Biochemist: A binder here has to cover greasy strands while also satisfying the charged and polar groups around them. The target is archaeal Cas2, a CRISPR-associated endoribonuclease, and the binder is a nanobody, numbered sequentially along its chain.

Target sequence: MYVIIVYDVNVERVNQVKKFLRRYLTWIQNSVFEGELSEADLEEVKLGLSDIIDGSEDMVVIYRLPSNRSLKKDVLGIDKSCSSEII

Starting nanobody: EVQLVESGGGVVQPGGSLRLSCAASGSIRRIDASAWYRQAPGKQRELVALILRIGVTRSADSVKGRFTISRVNAKDTVYLQMNSLRPEDTALYYCYMLIYTSSGLFDYWGQGTLVTVSS

In silico complex, binder last:
Amino acid sequence: MYVIIVYDVNVERVNQVKKFLRRYLTWIQNSVFEGELSEADLEEVKLGLSDIIDGSEDMVVIYRLPSNRSLKKDVLGIDKSCSSEII
Amino acid sequence: EVQLVESGGGVVQPGGSLRLSCAASGSIRRIDASAWYRQAPGKQRELVALILRIGVTRSADSVKGRFTISRVNAKDTVYLQMNSLRPEDTALYYCYMLIYTSSGLFDYWGQGTLVTVSS
């Protein structure tokens, strides 16, 4: 499946997130990675990100793009969606 | 309730252009993502292009360089500019949006607008 990952992570952890995601995905622009993942790789990515981020202040949004179905959105960490300034 | 209304479909010759539009109406707090899908006869529905709230876009390889997705946030409207149309682009085109409402985050689909590319 194809995924797009967008993150809002404190500066003290952002380089760790970028370094981790480069093992699986392609950097697109600031705070955005994308690429093809298996179900197993997506689980590894979620677990690894959970180990790096601070769930009380960081957010990672994962968009899953199935070819023939609606988009699916997963959020790791704090859901900042209620803020007009955040994804 | 939220409704999506598509327009801009029609019949066009190969090499022609069309602009599809899709307007969302109703109790909309925020549109998180918008996309166009298409379904040709006898085929599965496929993602054509998407645009995320943060401005990231993605297009299917089959339409890359020919189709452009864009939006106007003040109008809750997404567009698909389709250039250099080919017979294989003939399909029913569906608008899709992921929308925050007061009740939560839901996906919405339009009824589809038909695009026919024929000589």

Structural biologist: All the structures are models, and every effect on binding is computed from them rather than measured. Each step changes the nanobody and is compared with the baseline, the best design so far.

Biochemist: Begin with R29K and Y100F together. In CDR1, R29 grazes target C82; in CDR3, Y100 hydrogen-bonds to target K73 and S81.

Structural biologist: The pair is predicted to impair binding severely, and no reliable pose emerges. Losing the tyrosine hydroxyl may matter, but the two effects cannot be separated.

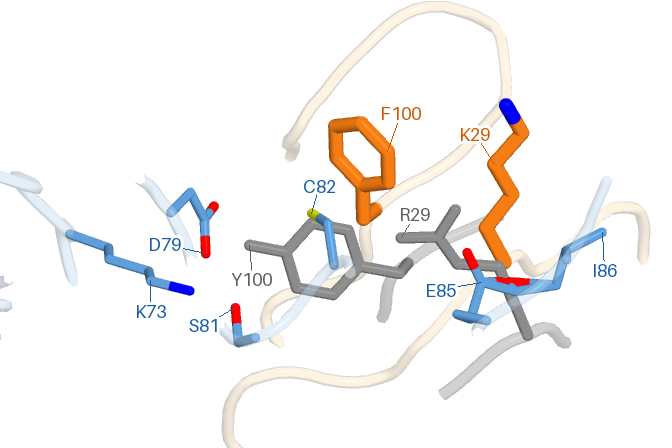
R29K and Y100F near target K73, S81 and C82, with old side chains gray, new ones orange and target residues blue. Only one of the repeated predictions is pictured each time, with dashes for its possible hydrogen bonds; some don't hold up in repeat predictions, and the text doesn't count them.

Biochemist: What about D32L? This CDR1 aspartate forms a salt bridge with target K73 and a hydrogen bond with Y63.

Structural biologist: The calculation strongly disfavors it and cannot place the nanobody confidently. Leucine can make neither interaction, which probably explains the loss.

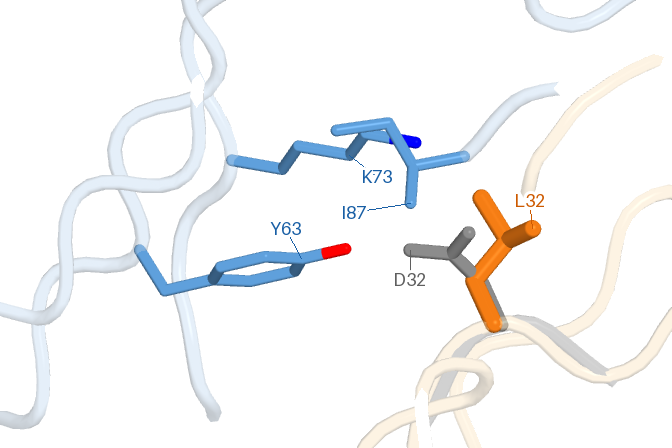
D32L overlaid on the earlier pose, beside target Y63 and K73.

Biochemist: And R30L? In CDR1, R30 hydrogen-bonds to the backbone of target S81 and lies near K73.

Structural biologist: That is predicted to improve binding and becomes the baseline. Leucine rests against target C82, while nanobody Y100 gains contacts with target D79 and C82. Swapping a repelling positive charge for a nonpolar contact is the likely benefit.

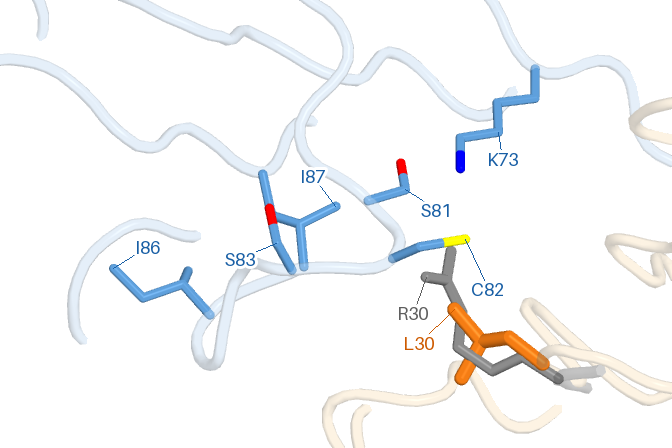
R30L beside target K73, S81 and C82.

Biochemist: Y96A removes a CDR3 ring that lies against target S70 and L71 and hydrogen-bonds to the latter's backbone.

Structural biologist: It is predicted to be neutral, so the baseline stands. Alanine makes no lasting contact, but nanobody L98 picks up target L71, perhaps compensating.

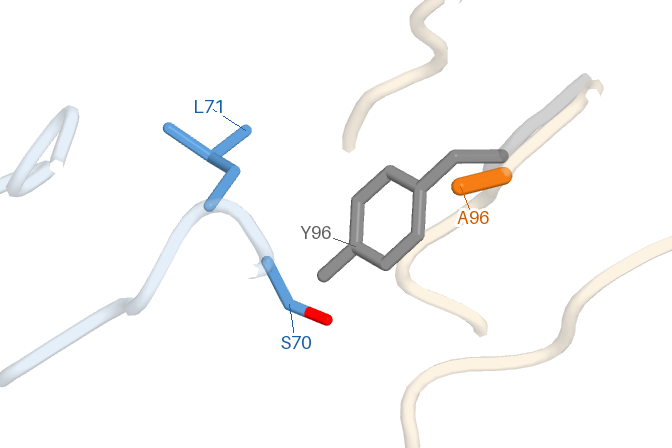
Y96A beside target S70 and L71.

Biochemist: How does R29Y fare? R29 now leans on target C82.

Structural biologist: The variant is less likely to bind, by the model, and is dropped. Tyrosine loses that contact, possibly because a rigid ring cannot follow arginine's flexible path.

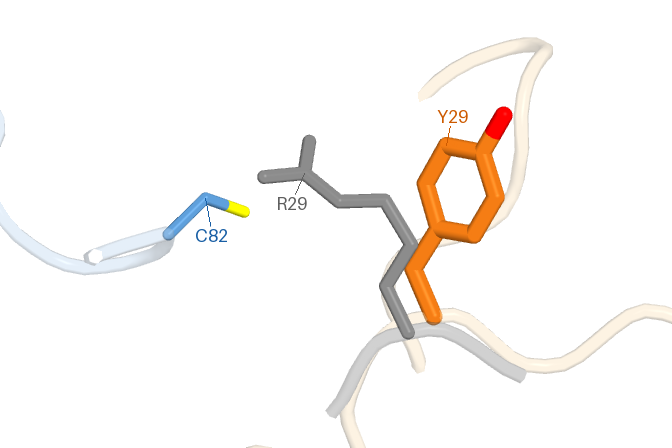
R29Y near target C82.

Biochemist: T101I alters a CDR3 residue with no stable target contact.

Structural biologist: It is predicted to be harmless, but offers no gain and is not kept. Isoleucine likewise finds nothing to hold.

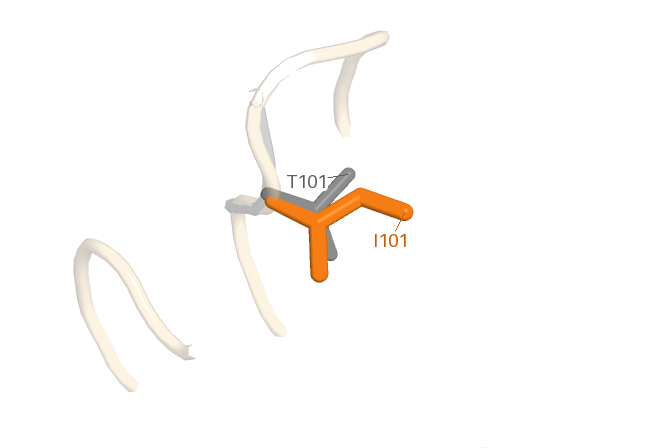
T101I, with no target residue close enough to draw.

Biochemist: What of L50V in CDR2, where leucine meets target L65?

Structural biologist: The calculation favors it, and it joins the baseline. Valine still reaches L65. Nanobody L47 and V56 gain packing on target S67 and I4, while L98 and D107 lose target K73 and S70. A shorter side chain may let the surfaces settle closer.

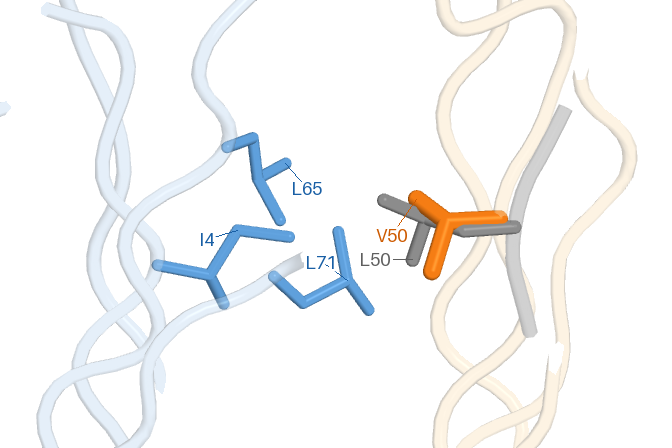
L50V among target I4, L65 and L71.

Biochemist: L105W enlarges a CDR3 residue that touches target K73.

Structural biologist: It is predicted to be highly deleterious and is discarded. Tryptophan lands on target C82, which nanobody L30 loses, and nanobody R53 leaves target I87. The bulky ring seems to displace useful contacts.

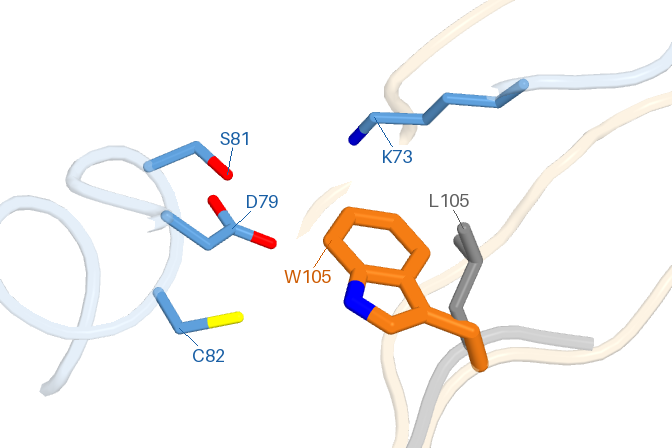
L105W near target K73 and C82.

Biochemist: And Y100R? The tyrosine now hydrogen-bonds to target K73, D79 and S81, and packs against S81 and C82.

Structural biologist: That is predicted to impair binding greatly, so Y100 stays. Arginine pairs with D79 but sits near the positive K73. One salt bridge apparently cannot repay the repulsion and the lost tyrosine contacts.

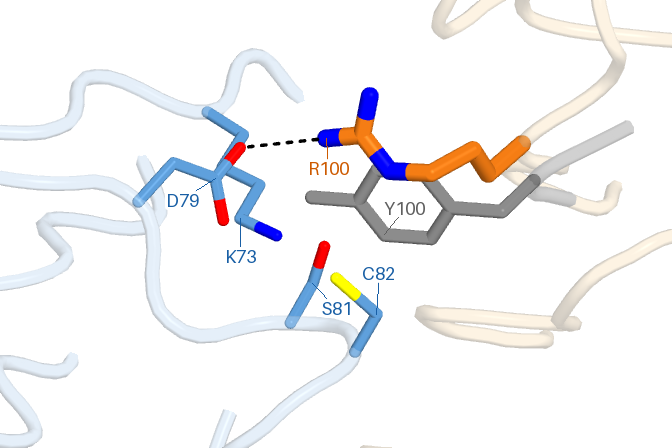
Y100R among target K73, D79, S81 and C82.

Biochemist: L52T changes a CDR2 leucine lying on target I4 and Y63.

Structural biologist: By the model, this variant is far less likely to bind, and it is set aside. Threonine keeps Y63 but loses I4, presumably being too short and polar for that patch.

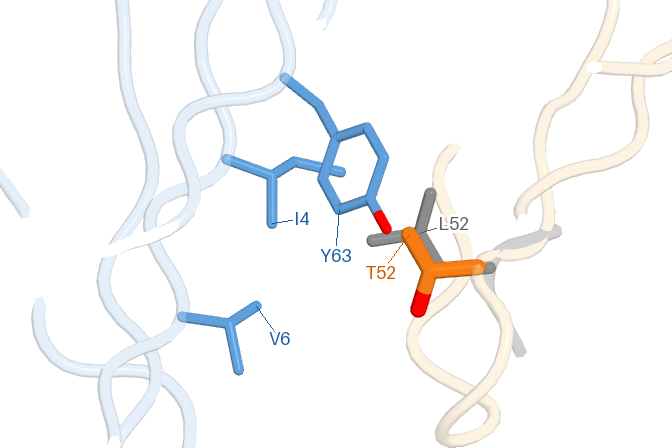
L52T beside target I4, V6 and Y63.

Biochemist: What happens with L30S, given the leucine's contact with target C82?

Structural biologist: It is predicted to be very harmful, so L30 remains. Serine holds no target residue. It is uncharged too, suggesting that leucine contributes nonpolar packing beyond simply removing arginine's charge.

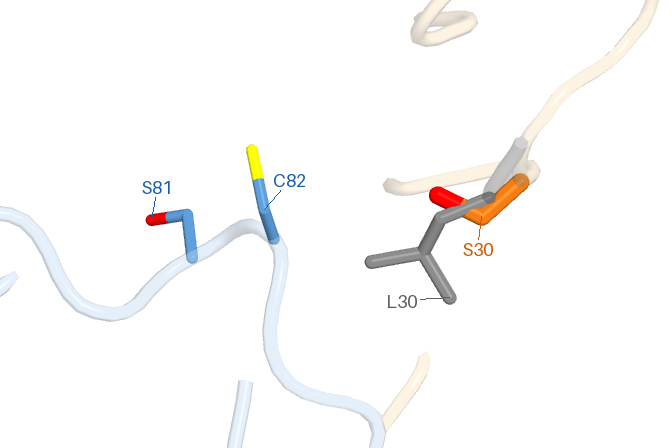
L30S near target S81 and C82.

Biochemist: L52Y puts a ring where leucine contacts target I4 and Y63.

Structural biologist: It is strongly disfavored by the calculation, with no dependable pose, and L52 stays. Tyrosine may be too bulky; together with threonine, it points to a closely fitted hydrophobic site.

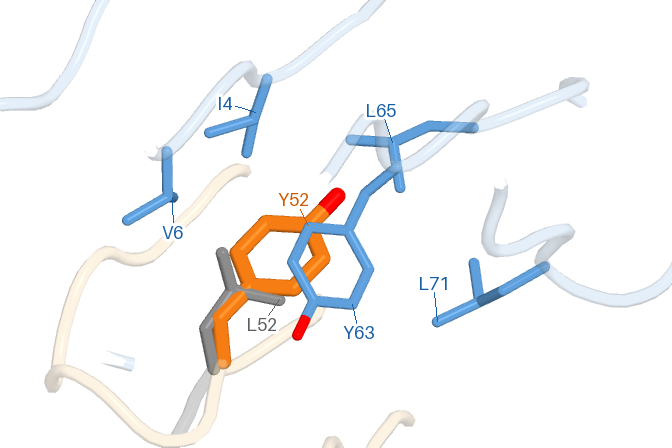
L52Y overlaid on the earlier pose, among target I4, Y63 and L65.

Biochemist: I54V trims a CDR2 residue touching target V6 and I87.

Structural biologist: The change is predicted to be neutral and is not adopted. Valine only brushes V6, Q29, I86 and I87 on the target, so tight packing here seems to matter little.

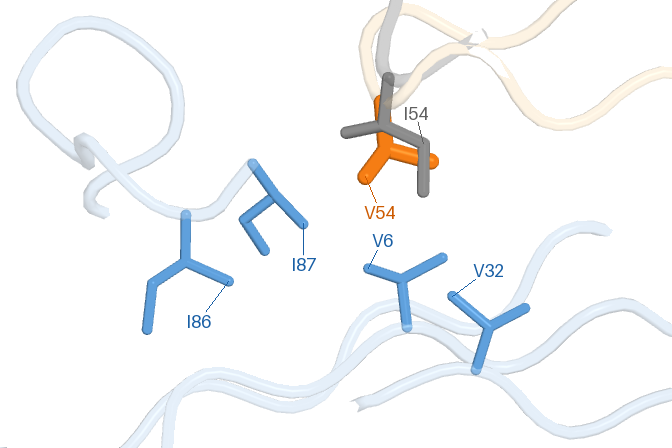
I54V near target V6, I86 and I87.

Biochemist: Take R53H with Y100V. In CDR2, R53 hydrogen-bonds to the backbone of target S81, S84 and I87; Y100 holds target K73, D79, S81 and C82.

Structural biologist: Together they are predicted to be severely deleterious, giving no trustworthy pose, and neither is kept. Valine cannot supply tyrosine's hydrogen bonds, though histidine's share of the damage is unknown.

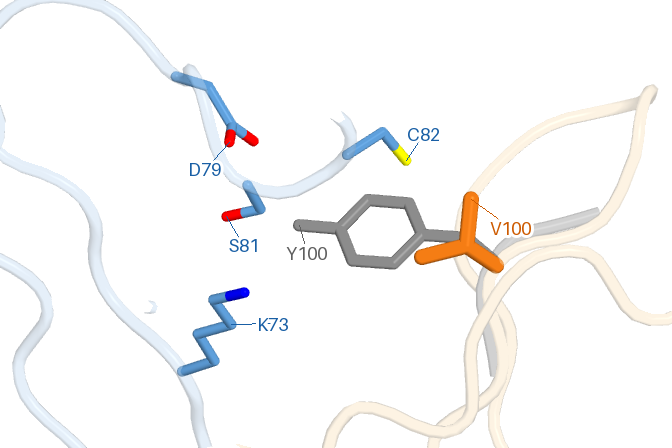
Y100V overlaid on the earlier pose, near target K73, D79 and S81.

Biochemist: And D32Y with Y100D? D32 engages target Y63 and K73, and Y100 also bonds to K73, along with D79 and S81.

Structural biologist: The calculation heavily disfavors the swap and finds no convincing pose, so the baseline holds. Aspartate and tyrosine probably need their original placements; an acid at nanobody position 100 could also repel target D79.

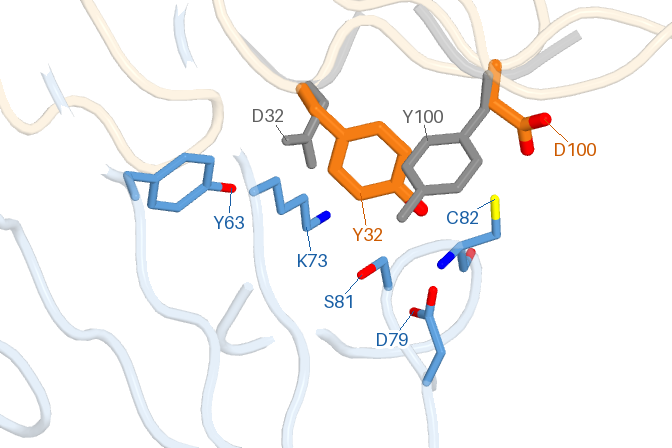
D32Y and Y100D overlaid on the earlier pose, around target Y63, K73 and D79.

Biochemist: Consider R53M with L98I. R53 bonds to the backbone of the target's tail, and L98 in CDR3 touches target L71.

Structural biologist: This pair is predicted to impair binding sharply and is dropped. Methionine lacks arginine's hydrogen-bond donors and isoleucine branches differently, but without a confident pose the cause stays open.

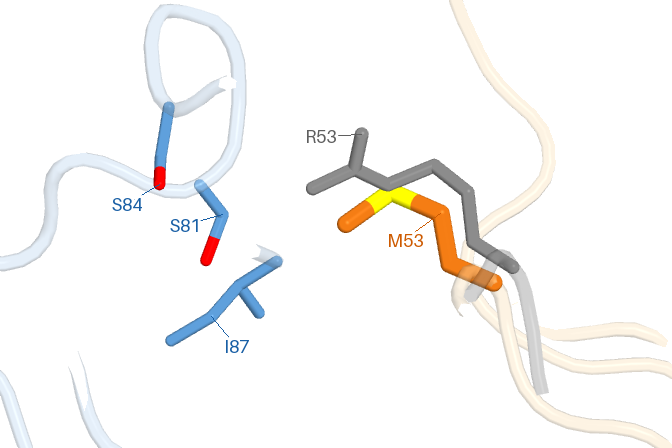
R53M overlaid on the earlier pose, near target S81, S84 and I87.

Biochemist: What about R53P with R58Y? R53 has those same backbone bonds, while R58, also in CDR2, hydrogen-bonds to and lies against target Y2.

Structural biologist: The combination is predicted to be beneficial, and both enter the baseline. Proline only skims target Y63, tyrosine packs against Y2 and L65, and nanobody A33 gains target Y63 and L71. The ring may suit that nonpolar surface and proline may stiffen the loop, but neither can be credited alone. R53's bonds are apparently dispensable here.

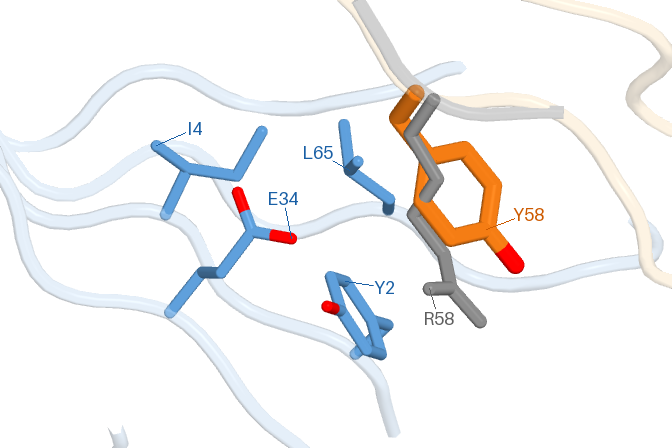
R58Y among target Y2, I4, E34 and L65.

Biochemist: D32R reverses the charge that contacts target K73 and Y63.

Structural biologist: The model makes it much less likely to bind and yields no credible pose, so D32 stays. Arginine would face a positive lysine, consistent with this site needing an acid.

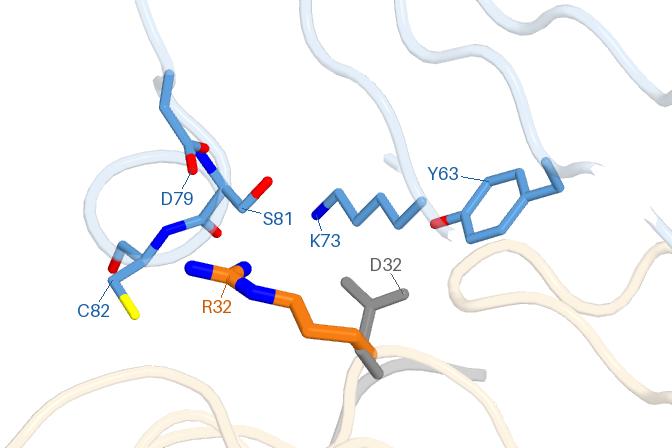
D32R overlaid on the earlier pose, beside target Y63 and K73.

Biochemist: And A33V with Y100L? A33 in CDR1 sits on target Y63 and L71, and Y100 retains its bonds to target K73, D79 and S81.

Structural biologist: They are predicted to be very harmful and are not retained. Valine keeps alanine's contacts, but leucine touches only target C82, which nanobody R29 and L30 both lose. The missing hydrogen bonds are a plausible cause, although valine may contribute.

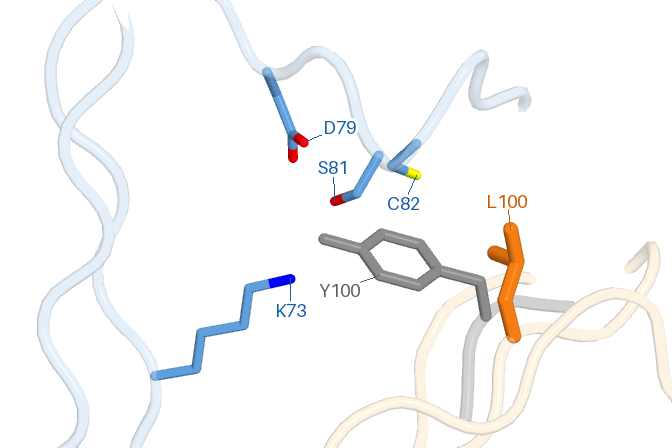
Y100L near target K73, D79, S81 and C82.

Biochemist: Which design comes out best overall?

Structural biologist: The one carrying R30L, L50V, R53P and R58Y. Its modelled interface is confident, and it is predicted to bind far better than the start.

Final nanobody: EVQLVESGGGVVQPGGSLRLSCAASGSIRLIDASAWYRQAPGKQRELVAVILPIGVTYSADSVKGRFTISRVNAKDTVYLQMNSLRPEDTALYYCYMLIYTSSGLFDYWGQGTLVTVSS

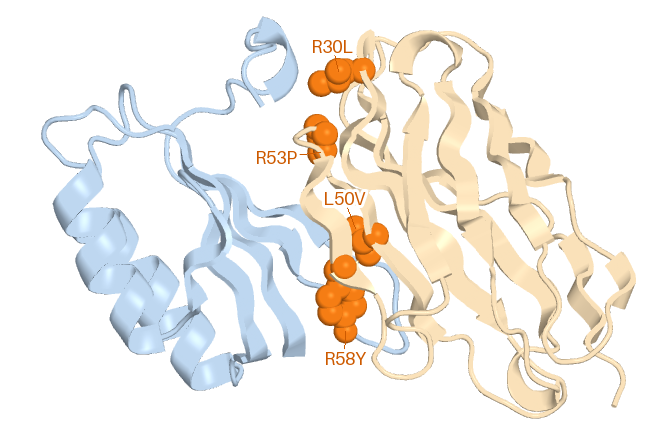
The final complex, target pale blue and nanobody pale orange, with side chains that differ from the start as orange spheres.

Biochemist: So what does this target want from a binder?

Structural biologist: The predictions favor two partners for target K73: aspartate at nanobody position 32, which also bonds to target Y63, and tyrosine at 100, which also reaches target D79 and S81. Beside them, leucine at 30 and arginine at 29 cover target C82.

On the strands, they favor fitted hydrophobic side chains: leucine at 52 against target I4 and Y63, valine at 50 against L65 and L71, and tyrosine at 58 against Y2 and L65, a change seen only alongside proline at 53. Nanobody positions 54, 96 and 101 tolerate the changes tried.

The models argue against positive charge near target K73, giving up the hydrogen bonds of nanobody D32 or Y100, small polar residues at 30 or 52, and bulky rings at 29, 52 or 105.